The surface that the binder covers on the SSCRP protein of Mycena alexandri is formed by β-strands and their adjoining loops. It includes a run of alanines, whose small side chains leave the backbone accessible, together with a few charged and aromatic residues.

Target sequence: MHFNIGLVAAALLVSASPAMSATFRFYNGADCQGGAFSVADNVPPRDCIFLPNGGSAKSIGYDGVSSEILFYLSGGPNDKCTNGAAAAAGGDSGCATAPAGFNFESAYWF

The binder is a nanobody (VHH) of 113 residues. Positions are numbered sequentially along each chain, without an antibody numbering scheme.

Starting binder sequence: QVQLQESGGGLVQAGGSLRLSCAASGNSDILRVVGWYRQAPGKEREFVAAITYGGDTDYADSVKGRFTISRDNAKNTVYLQMNSLKPEDTAVYYCASLRNFYWGQGTQVTVSS

Modelled complex:
Amino acid sequence: MHFNIGLVAAALLVSASPAMSATFRFYNGADCQGGAFSVADNVPPRDCIFLPNGGSAKSIGYDGVSSEILFYLSGGPNDKCTNGAAAAAGGDSGCATAPAGFNFESAYWF
Amino acid sequence: QVQLQESGGGLVQAGGSLRLSCAASGNSDILRVVGWYRQAPGKEREFVAAITYGGDTDYADSVKGRFTISRDNAKNTVYLQMNSLKPEDTAVYYCASLRNFYWGQGTQVTVSS
């Protein structure tokens, strides 16, 4: 890793990207098991990440988060951080699993 | 043992106001992200509002503009100010720790016409 060139030259290009980006991974299994079926990269804070076309996930993995995340249950097609928060997480990385009998469809990173 | 305690419920006329409190004893981390929920007789529990430690908030559409969630971190307490109350706001109101999944016992709010 050529940290001074990769990040500084990429910081000319990228000077906003590393500080503004997180990754969210959507899983059919609990506890982020079984491989992600969808990945959202380069997610900025204060944005709603959602599965299109009424998709849902049993768990959501995250990296690069600097604050709290609210997780929202799947409650209808194309729900976008509206069907009521059901869980929260924070810290740099981790995994959130939806309550038994429910799935997540969206998340909001502050 | 984690303890969340709701208070401030009661009977109020339509158009009136109430302020609910959610206090935690002991571990201050339990109130890091707090949600308020309500359950009317014969209905499923529904989301009302949530607040993060940093003061970011989220509201159900049905309460936006009427309810305000806030916190006092020095007192380890979260509040729900409920204004312009309607009979359909009648429910048992619960506070919950969203990071730890602890729930209070609930406080009854009854709005008469």
């Amino acid at each position: 890793m050529h940290f001074n060139i990769g990040l500084v030259a990429a910081a000319l290009l990228v000077s906003a990207s590393p500080a503004m980006s997180a990754t969210f991974r959507f899983y059919n299994g609990a506890d982020c098991q079984g491989g992600a079926f969808s990945v959202a990269d380069n997610v900025p804070p204060r944005d709603c990440i959602f599965l299109p076309n009424g998709g849902s996930a049993k768990s959501i993995g995250y990296d690069g988060v600097s604050s709290e995340i609210l997780f929202y249950l799947s409650g209808g097609p194309n729900d976008k951080c509206t069907n009521g928060a059901a869980a929260a997480a924070g810290g740099d990385s981790g995994c959130a699993t939806a309550p038994a009998g429910f799935n997540f469809e969206s998340a909001y990173w502050f | 043992q984690v303890q969340l305690q709701e208070s401030g419920g009661g009977l109020v006329q339509a158009g009136g106001s109430l302020r609910l409190s959610c206090a935690a004893s002991g571990n201050s981390d339990i109130l890091r992200v707090v949600g308020w929920y309500r359950q009317a007789p014969g209905k499923e529990r529904e989301f009302v509002a949530a607040i993060t430690y940093g003061g970011d908030t989220d509201y159900a559409d049905s309460v936006k503009g009427r309810f305000t969630i806030s916190r006092d971190n020095a007192k380890n307490t979260v509040y729900l100010q409920m204004n312009s109350l309607k009979p359909e706001d009648t429910a048992v109101y619960y506070c919950a720790s969203l990071r730890n999944f602890y729930w209070g016992q609930g406080t009854q709010v009854t709005v008469s016409s």

All structures here are modelled, and every effect on binding is a computed estimate that no experiment has tested.

In the starting model, the binder's Arg32 (CDR1) and Arg99 (CDR3) form salt bridges with target Glu68, while its Val33 and Thr52 rest against that glutamate. Binder Leu98 and Phe101 lie along the alanine run. In the framework, Tyr37 hydrogen-bonds to the backbone of target Ala85, and Phe47 covers target Gly84 and Ala85. Each candidate carries substitutions in the binder and is compared with the current lead, initially this starting design.

## Candidate 1: positions 32 and 58

The p.Arg32Lys + p.Asp58Tyr variant is predicted to bind much more weakly than the current lead. In the lead, Arg32 pairs with target Glu68, and Asp58 in CDR2 hydrogen-bonds to target Tyr72. The variant has no reliable docked arrangement. Lysine keeps the charge but changes its geometry, and tyrosine is far bulkier than aspartate. Either could be responsible.

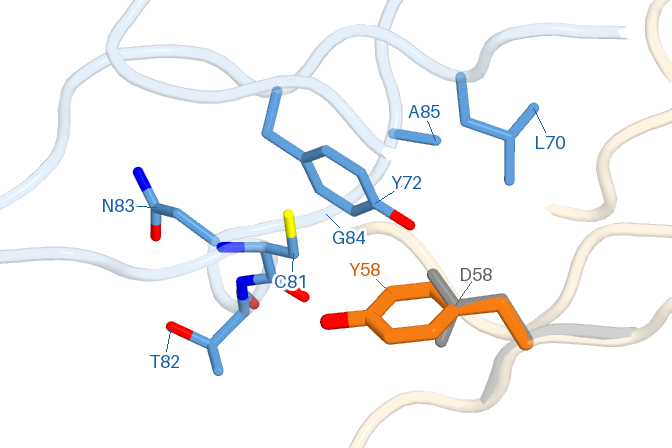
The p.Asp58Tyr substitution, overlaid on the earlier design's pose near target Leu70, Tyr72 and Cys81, with the old side chain gray, the new one orange and target residues blue. In every panel, a dashed line is a polar contact in that particular model; some don't hold up in repeat predictions, and the text doesn't count them.

## Candidate 2: position 56

For p.Asp56Asn, the model expects binding to fall. Asp56 in CDR2 forms a salt bridge with target Arg46 and leans on target Phe110. Asparagine has nearly the same shape without the charge, and the model cannot place this variant with confidence. Losing the ion pair may contribute in this setting, though that is only an inference.

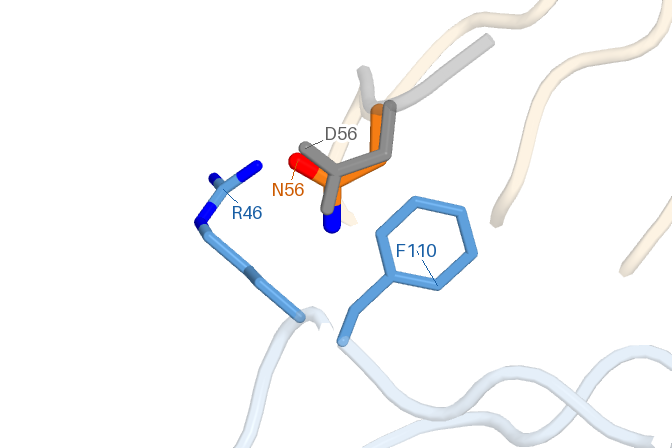
The p.Asp56Asn substitution beside target Arg46 and Phe110.

## Candidate 3: position 52

Let's talk about p.Thr52Leu. It is predicted to hurt binding badly. Thr52 in CDR2 sits against target Glu68 and Phe110, and with leucine no dependable complex emerges. A larger side chain without a hydroxyl is probably a poor neighbour for the carboxylate.

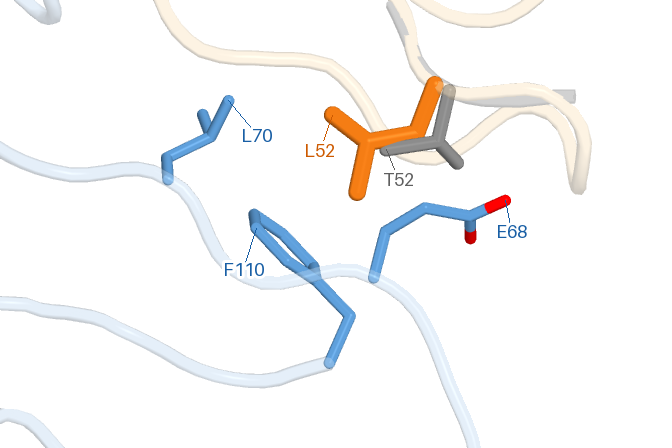
The p.Thr52Leu substitution among target Glu68, Leu70 and Phe110.

## Candidate 4: position 98

Following p.Leu98Gln, the modelled complex is far less stable. Leu98 in CDR3 lies against target Ala87, and its backbone hydrogen-bonds to that of target Ala88. Glutamine could in principle make the same backbone bond, yet the docking becomes uncertain. This suggests that the side chain matters, with a polar amide ill suited to a surface of methyl groups.

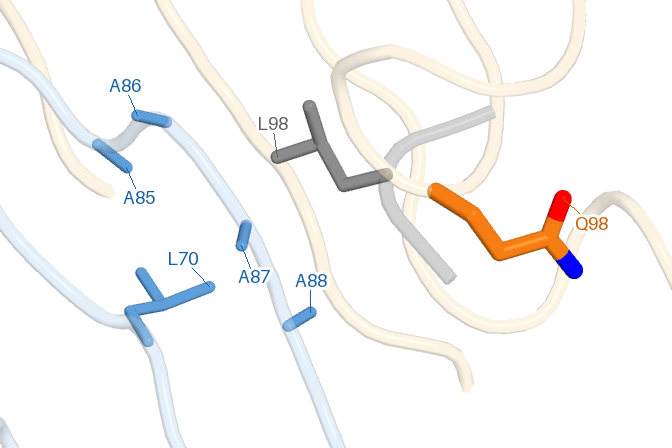
The p.Leu98Gln substitution, overlaid on the earlier design's pose near target Leu70 and Ala85 to Ala88.

## Candidate 5: position 98

The p.Leu98Phe variant is expected to bind much more weakly than the current lead. Phenylalanine is hydrophobic like leucine, but the model again finds no trustworthy placement to replace the contacts with target Ala87 and Ala88. Taken with glutamine, this implies that the site needs a particular shape as well as nonpolar character.

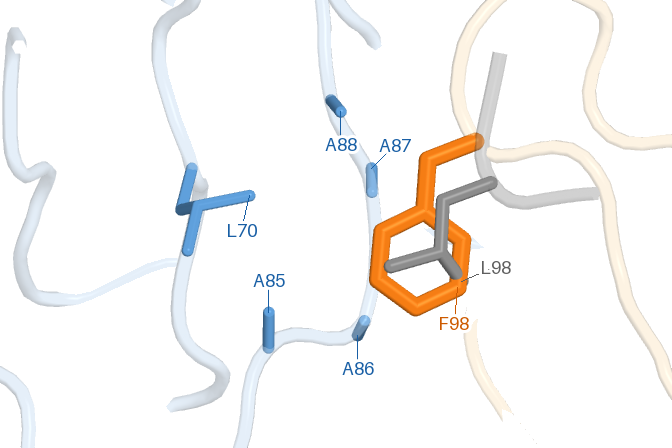
The p.Leu98Phe substitution near target Leu70 and Ala85 to Ala88.

## Candidate 6: position 99

For p.Arg99Glu, the model expects binding to drop sharply. Arg99 pairs with target Glu68 and lies across target Ala88 and Ala89. The variant yields no settled binding mode. Reversing the charge likely turns attraction to Glu68 into repulsion.

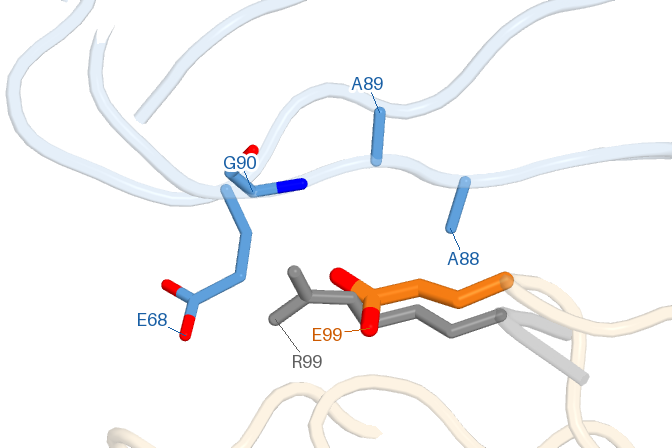
The p.Arg99Glu substitution near target Glu68, Ala88, Ala89 and Gly90.

## Candidate 7: position 32

Let's talk about p.Arg32Pro. In the prediction, it does great harm to binding, and the binder's position becomes uncertain. Proline cannot make arginine's salt bridge with target Glu68, and it also restricts the backbone, so a change in the shape of CDR1 may contribute.

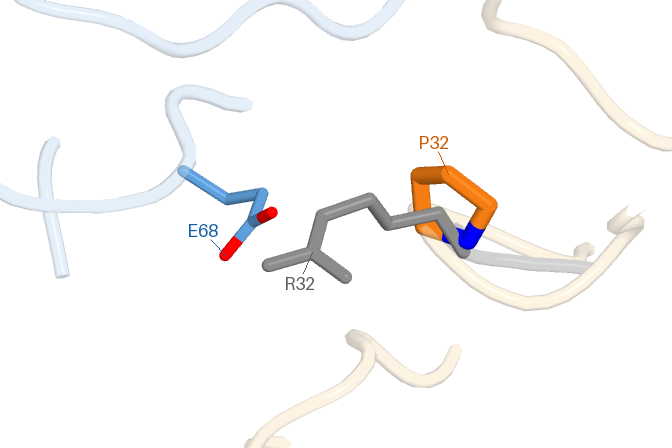
The p.Arg32Pro substitution, overlaid on the earlier design's pose beside target Glu68.

## Candidate 8: positions 54 and 101

Following p.Gly54Asn + p.Phe101Tyr, the complex is predicted to be more stable. Position 54 in CDR2 makes no persistent target contact as either glycine or asparagine. In CDR3, Tyr101 keeps phenylalanine's contact with target Ala87 and adds a hydrogen bond to the backbone of target Thr97. The new hydroxyl is a plausible explanation, but the substitutions arrive together and neither can take sole credit. Both are carried forward in the new lead.

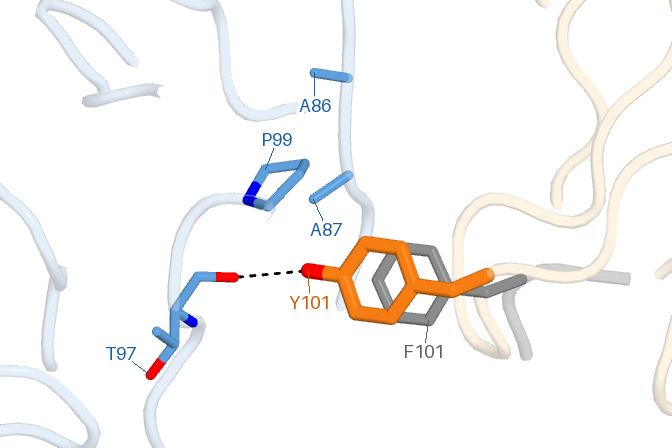
The p.Phe101Tyr substitution among target Ala86, Ala87, Thr97 and Pro99.

## Candidate 9: position 56

The p.Asp56Asn variant is predicted to bind more weakly than the current lead. In this lead, Asp56 no longer shows a salt bridge with target Arg46 and simply rests on target Phe110, as does Asn56. The contacts do not explain the decline, which also cautions against blaming candidate 2 entirely on the lost ion pair.

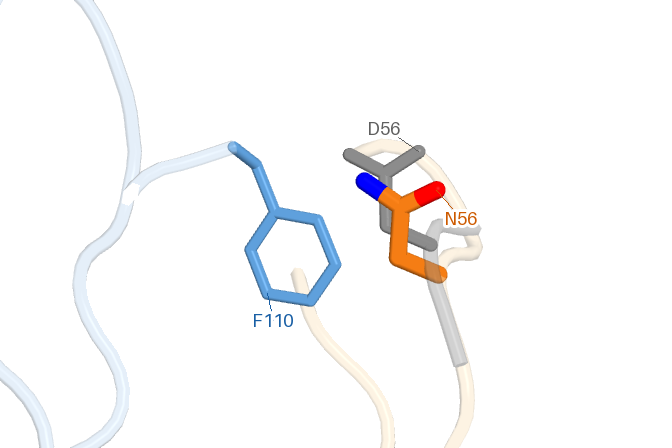
The p.Asp56Asn substitution beside target Phe110.

## Candidate 10: position 32

For p.Arg32Tyr, the model expects binding to fall steeply. Arg32 still pairs with target Glu68 in the lead, and the neutral aromatic replacement leaves no credible docked structure. Every variant lacking this arginine has fared poorly, so its reach and charge together may matter in this arrangement.

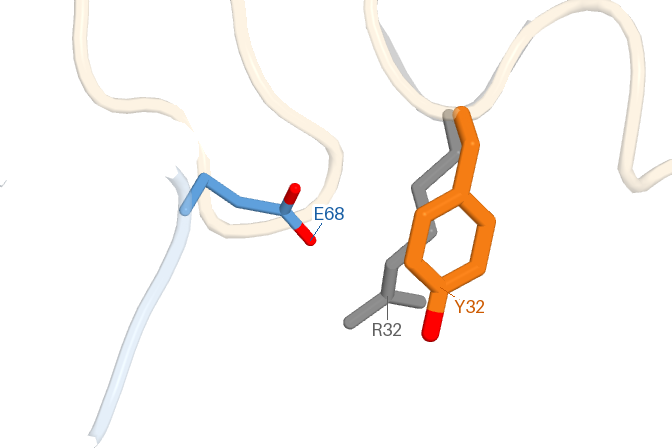
The p.Arg32Tyr substitution beside target Glu68.

## Candidate 11: position 33

Let's talk about p.Val33Tyr. It is predicted to help binding. Val33 in CDR1 touches target Glu68 and Ala88. Tyrosine keeps these contacts, extends to Ala89 and hydrogen-bonds to the backbone of Gly90. A flat ring with a polar tip seems well matched to small residues with exposed backbone.

The surroundings of target Glu68 also reorganize. Binder Arg32 and Arg99 lose their salt bridges to it, and Arg99 leaves target Ala88. CDR2 takes over, with hydrogen bonds to Glu68 from Thr52 and from the backbones of Tyr53 and Asn54. The glutamate can apparently be satisfied by neutral donors as well as by positive charges. This candidate becomes the current lead.

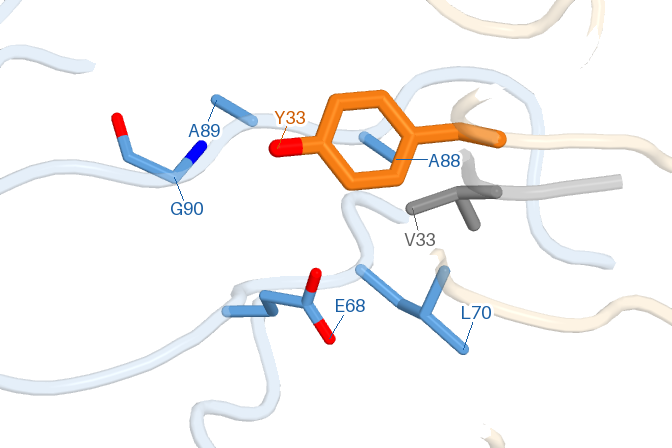
The p.Val33Tyr substitution among target Glu68, Leu70, Ala88, Ala89 and Gly90.

## Candidate 12: position 58

Following p.Asp58Ser, the computed complex is much less stable. Asp58 both hydrogen-bonds to target Tyr72 and packs against it, whereas the shorter serine keeps only the hydrogen bond. The lost packing may matter, and a neutral hydroxyl is generally a weaker acceptor than a carboxylate. A hydrogen bond that survives need not be worth as much as before.

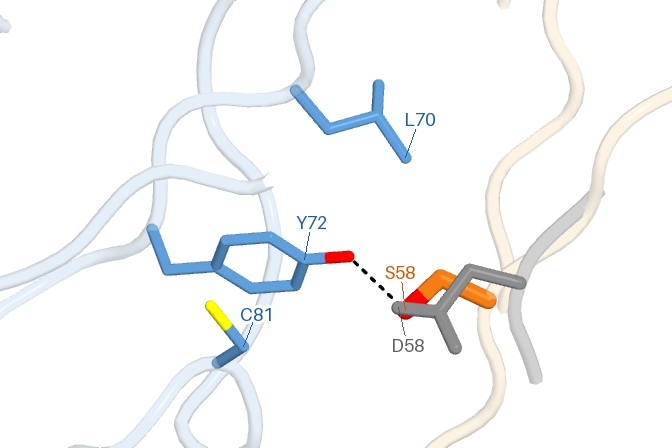
The p.Asp58Ser substitution near target Leu70, Tyr72 and Cys81.

## Candidate 13: position 101

The p.Tyr101Leu variant should, by prediction, bind far more weakly than the current lead. Tyr101 lies against target Ala87 and Pro99 and hydrogen-bonds to the backbone of Thr97. Leucine retains only the Pro99 contact. It probably lacks the length and flat face needed to span this patch, and it has no hydroxyl to offer.

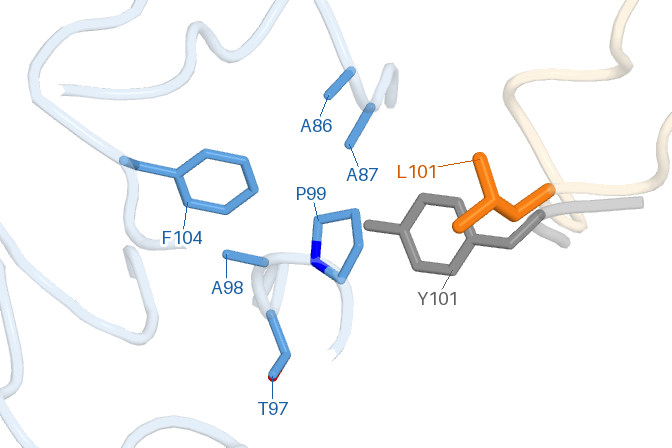
The p.Tyr101Leu substitution near target Ala87, Thr97, Pro99 and Phe104.

## Candidate 14: positions 53 and 56

For p.Tyr53Leu + p.Asp56Ile, the model expects a large fall in binding. In the lead, the backbone of Tyr53 bonds to target Glu68, while Asp56 touches target Phe110 and sits close to the like charge of Glu68. Isoleucine removes that charge, yet the variant cannot be docked convincingly. The CDR2 loop may be disturbed, or a nonpolar group may suit the glutamate poorly. The two effects cannot be separated here.

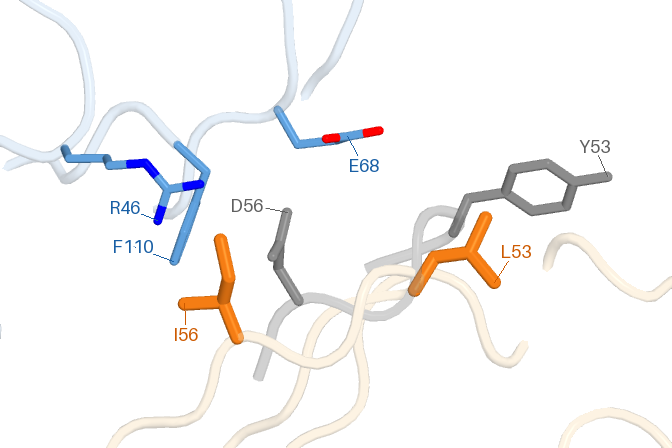
The p.Tyr53Leu + p.Asp56Ile substitutions near target Arg46, Glu68 and Phe110.

## Candidate 15: position 33

Let's talk about p.Tyr33Arg. It is expected to weaken binding severely. Tyr33 covers target Glu68, Ala88 and Ala89 and bonds to the backbone of Gly90. Arginine might seem a natural partner for the glutamate, but no well-defined complex results. A flexible, charged chain presumably cannot reproduce the fit of the ring.

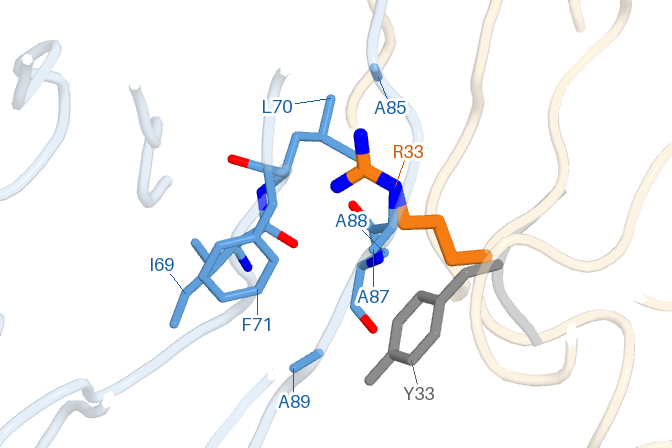
The p.Tyr33Arg substitution, overlaid on the earlier design's pose near target Leu70, Phe71 and Ala87 to Ala89.

## Candidate 16: position 33

Following p.Tyr33Ile, the predicted complex is far less stable, and its geometry is unresolved. Isoleucine is hydrophobic but cannot make tyrosine's hydrogen bond to target Gly90. The similar valine does support a complex in earlier leads, so the missing ring and hydroxyl may not explain the whole loss.

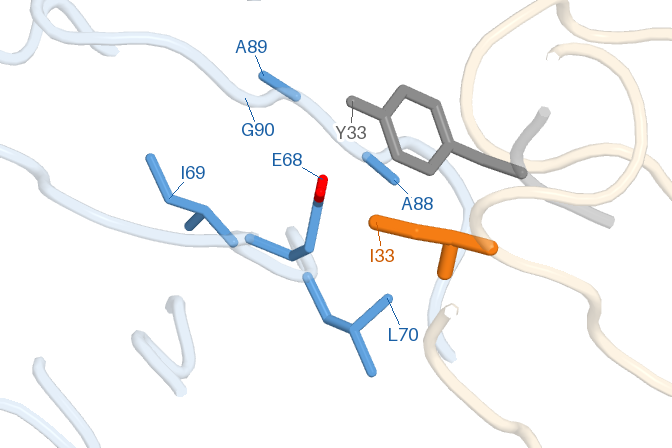
The p.Tyr33Ile substitution near target Glu68, Leu70 and Ala88 to Gly90.

## Candidate 17: position 56

The p.Asp56Asn variant is expected to bind more strongly than the current lead. Asp56 now lies near target Glu68, and asparagine replaces that like-charge encounter with a hydrogen bond while staying against target Phe110. Binder Thr52 loses its own contact with Phe110. The substitution is carried forward.

This same change is predicted to weaken binding in candidates 2 and 9. The likely difference is that CDR2 engages Glu68 more closely once Tyr33 is present, giving the amide a partner. A substitution's value depends on the design that receives it.

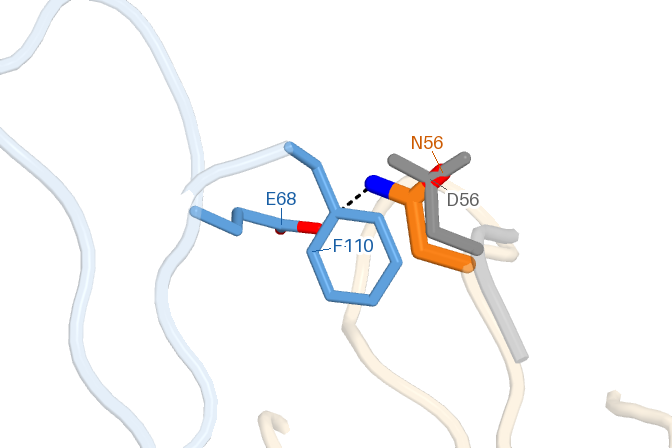
The p.Asp56Asn substitution beside target Glu68 and Phe110.

## Candidate 18: position 98

For p.Leu98Glu, the model expects binding to fall a long way. Leu98 lies along target Ala86, Ala87 and Ala88 and pairs its backbone with Ala88, whereas glutamate holds no lasting contact. The binder shifts: its Tyr33 leaves target Glu68, Ala88 and Ala89 for Leu70 and the backbone of Ala85, and its Arg32 meets target Ala89. A charge on this nonpolar stretch is probably costly enough to displace the binder.

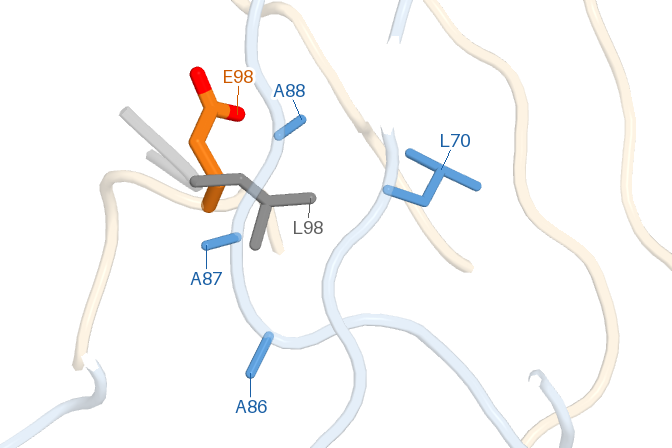
The p.Leu98Glu substitution near target Leu70 and Ala86 to Ala88.

## The resulting design

The best design overall is candidate 17, which carries p.Val33Tyr + p.Gly54Asn + p.Asp56Asn + p.Phe101Tyr. Its predicted binding is far better than that of the starting design, and its interface is modelled with confidence.

Final binder sequence: QVQLQESGGGLVQAGGSLRLSCAASGNSDILRYVGWYRQAPGKEREFVAAITYNGNTDYADSVKGRFTISRDNAKNTVYLQMNSLKPEDTAVYYCASLRNYYWGQGTQVTVSS

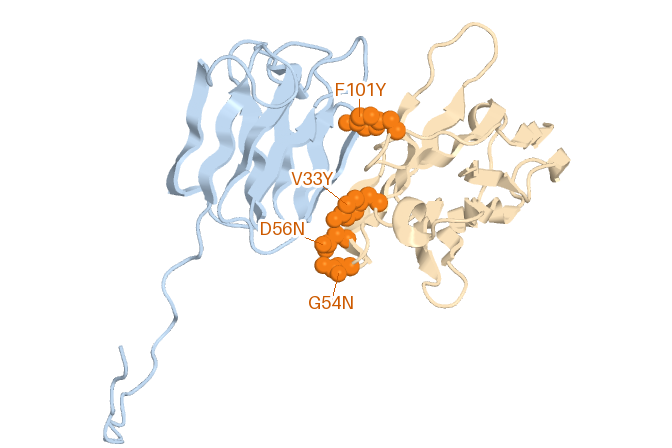
The whole final complex, with the target pale blue, the binder pale orange and the side chains that differ from the start as orange spheres.

## What this target wants from a binder

Along the target's alanine run, the predictions favor close-fitting side chains combined with hydrogen bonds to the backbone. Binder position 98 prefers leucine, which covers Ala86 to Ala88. Tyrosines at 33 and 101 lay their rings on the target and bond to the backbone of Gly90 and Thr97, respectively. Framework Tyr37 and Phe47 stay at target Gly84 and Ala85 in the final model, although no candidate tests them.

Around target Glu68, the favored arrangement is a set of neutral donors from CDR2: Thr52, the backbone of Tyr53, Asn54 and Asn56. Asparagine at 56 is favored only in the setting that includes Tyr33. Opposite target Tyr72, the predictions favor keeping binder Asp58.

The models argue against glutamine, glutamate or phenylalanine at binder position 98, arginine or isoleucine at 33, leucine at 52 or 101, and serine at 58. They also disfavor acidic side chains near target Glu68, and replacing binder Arg32 while it still forms its salt bridge.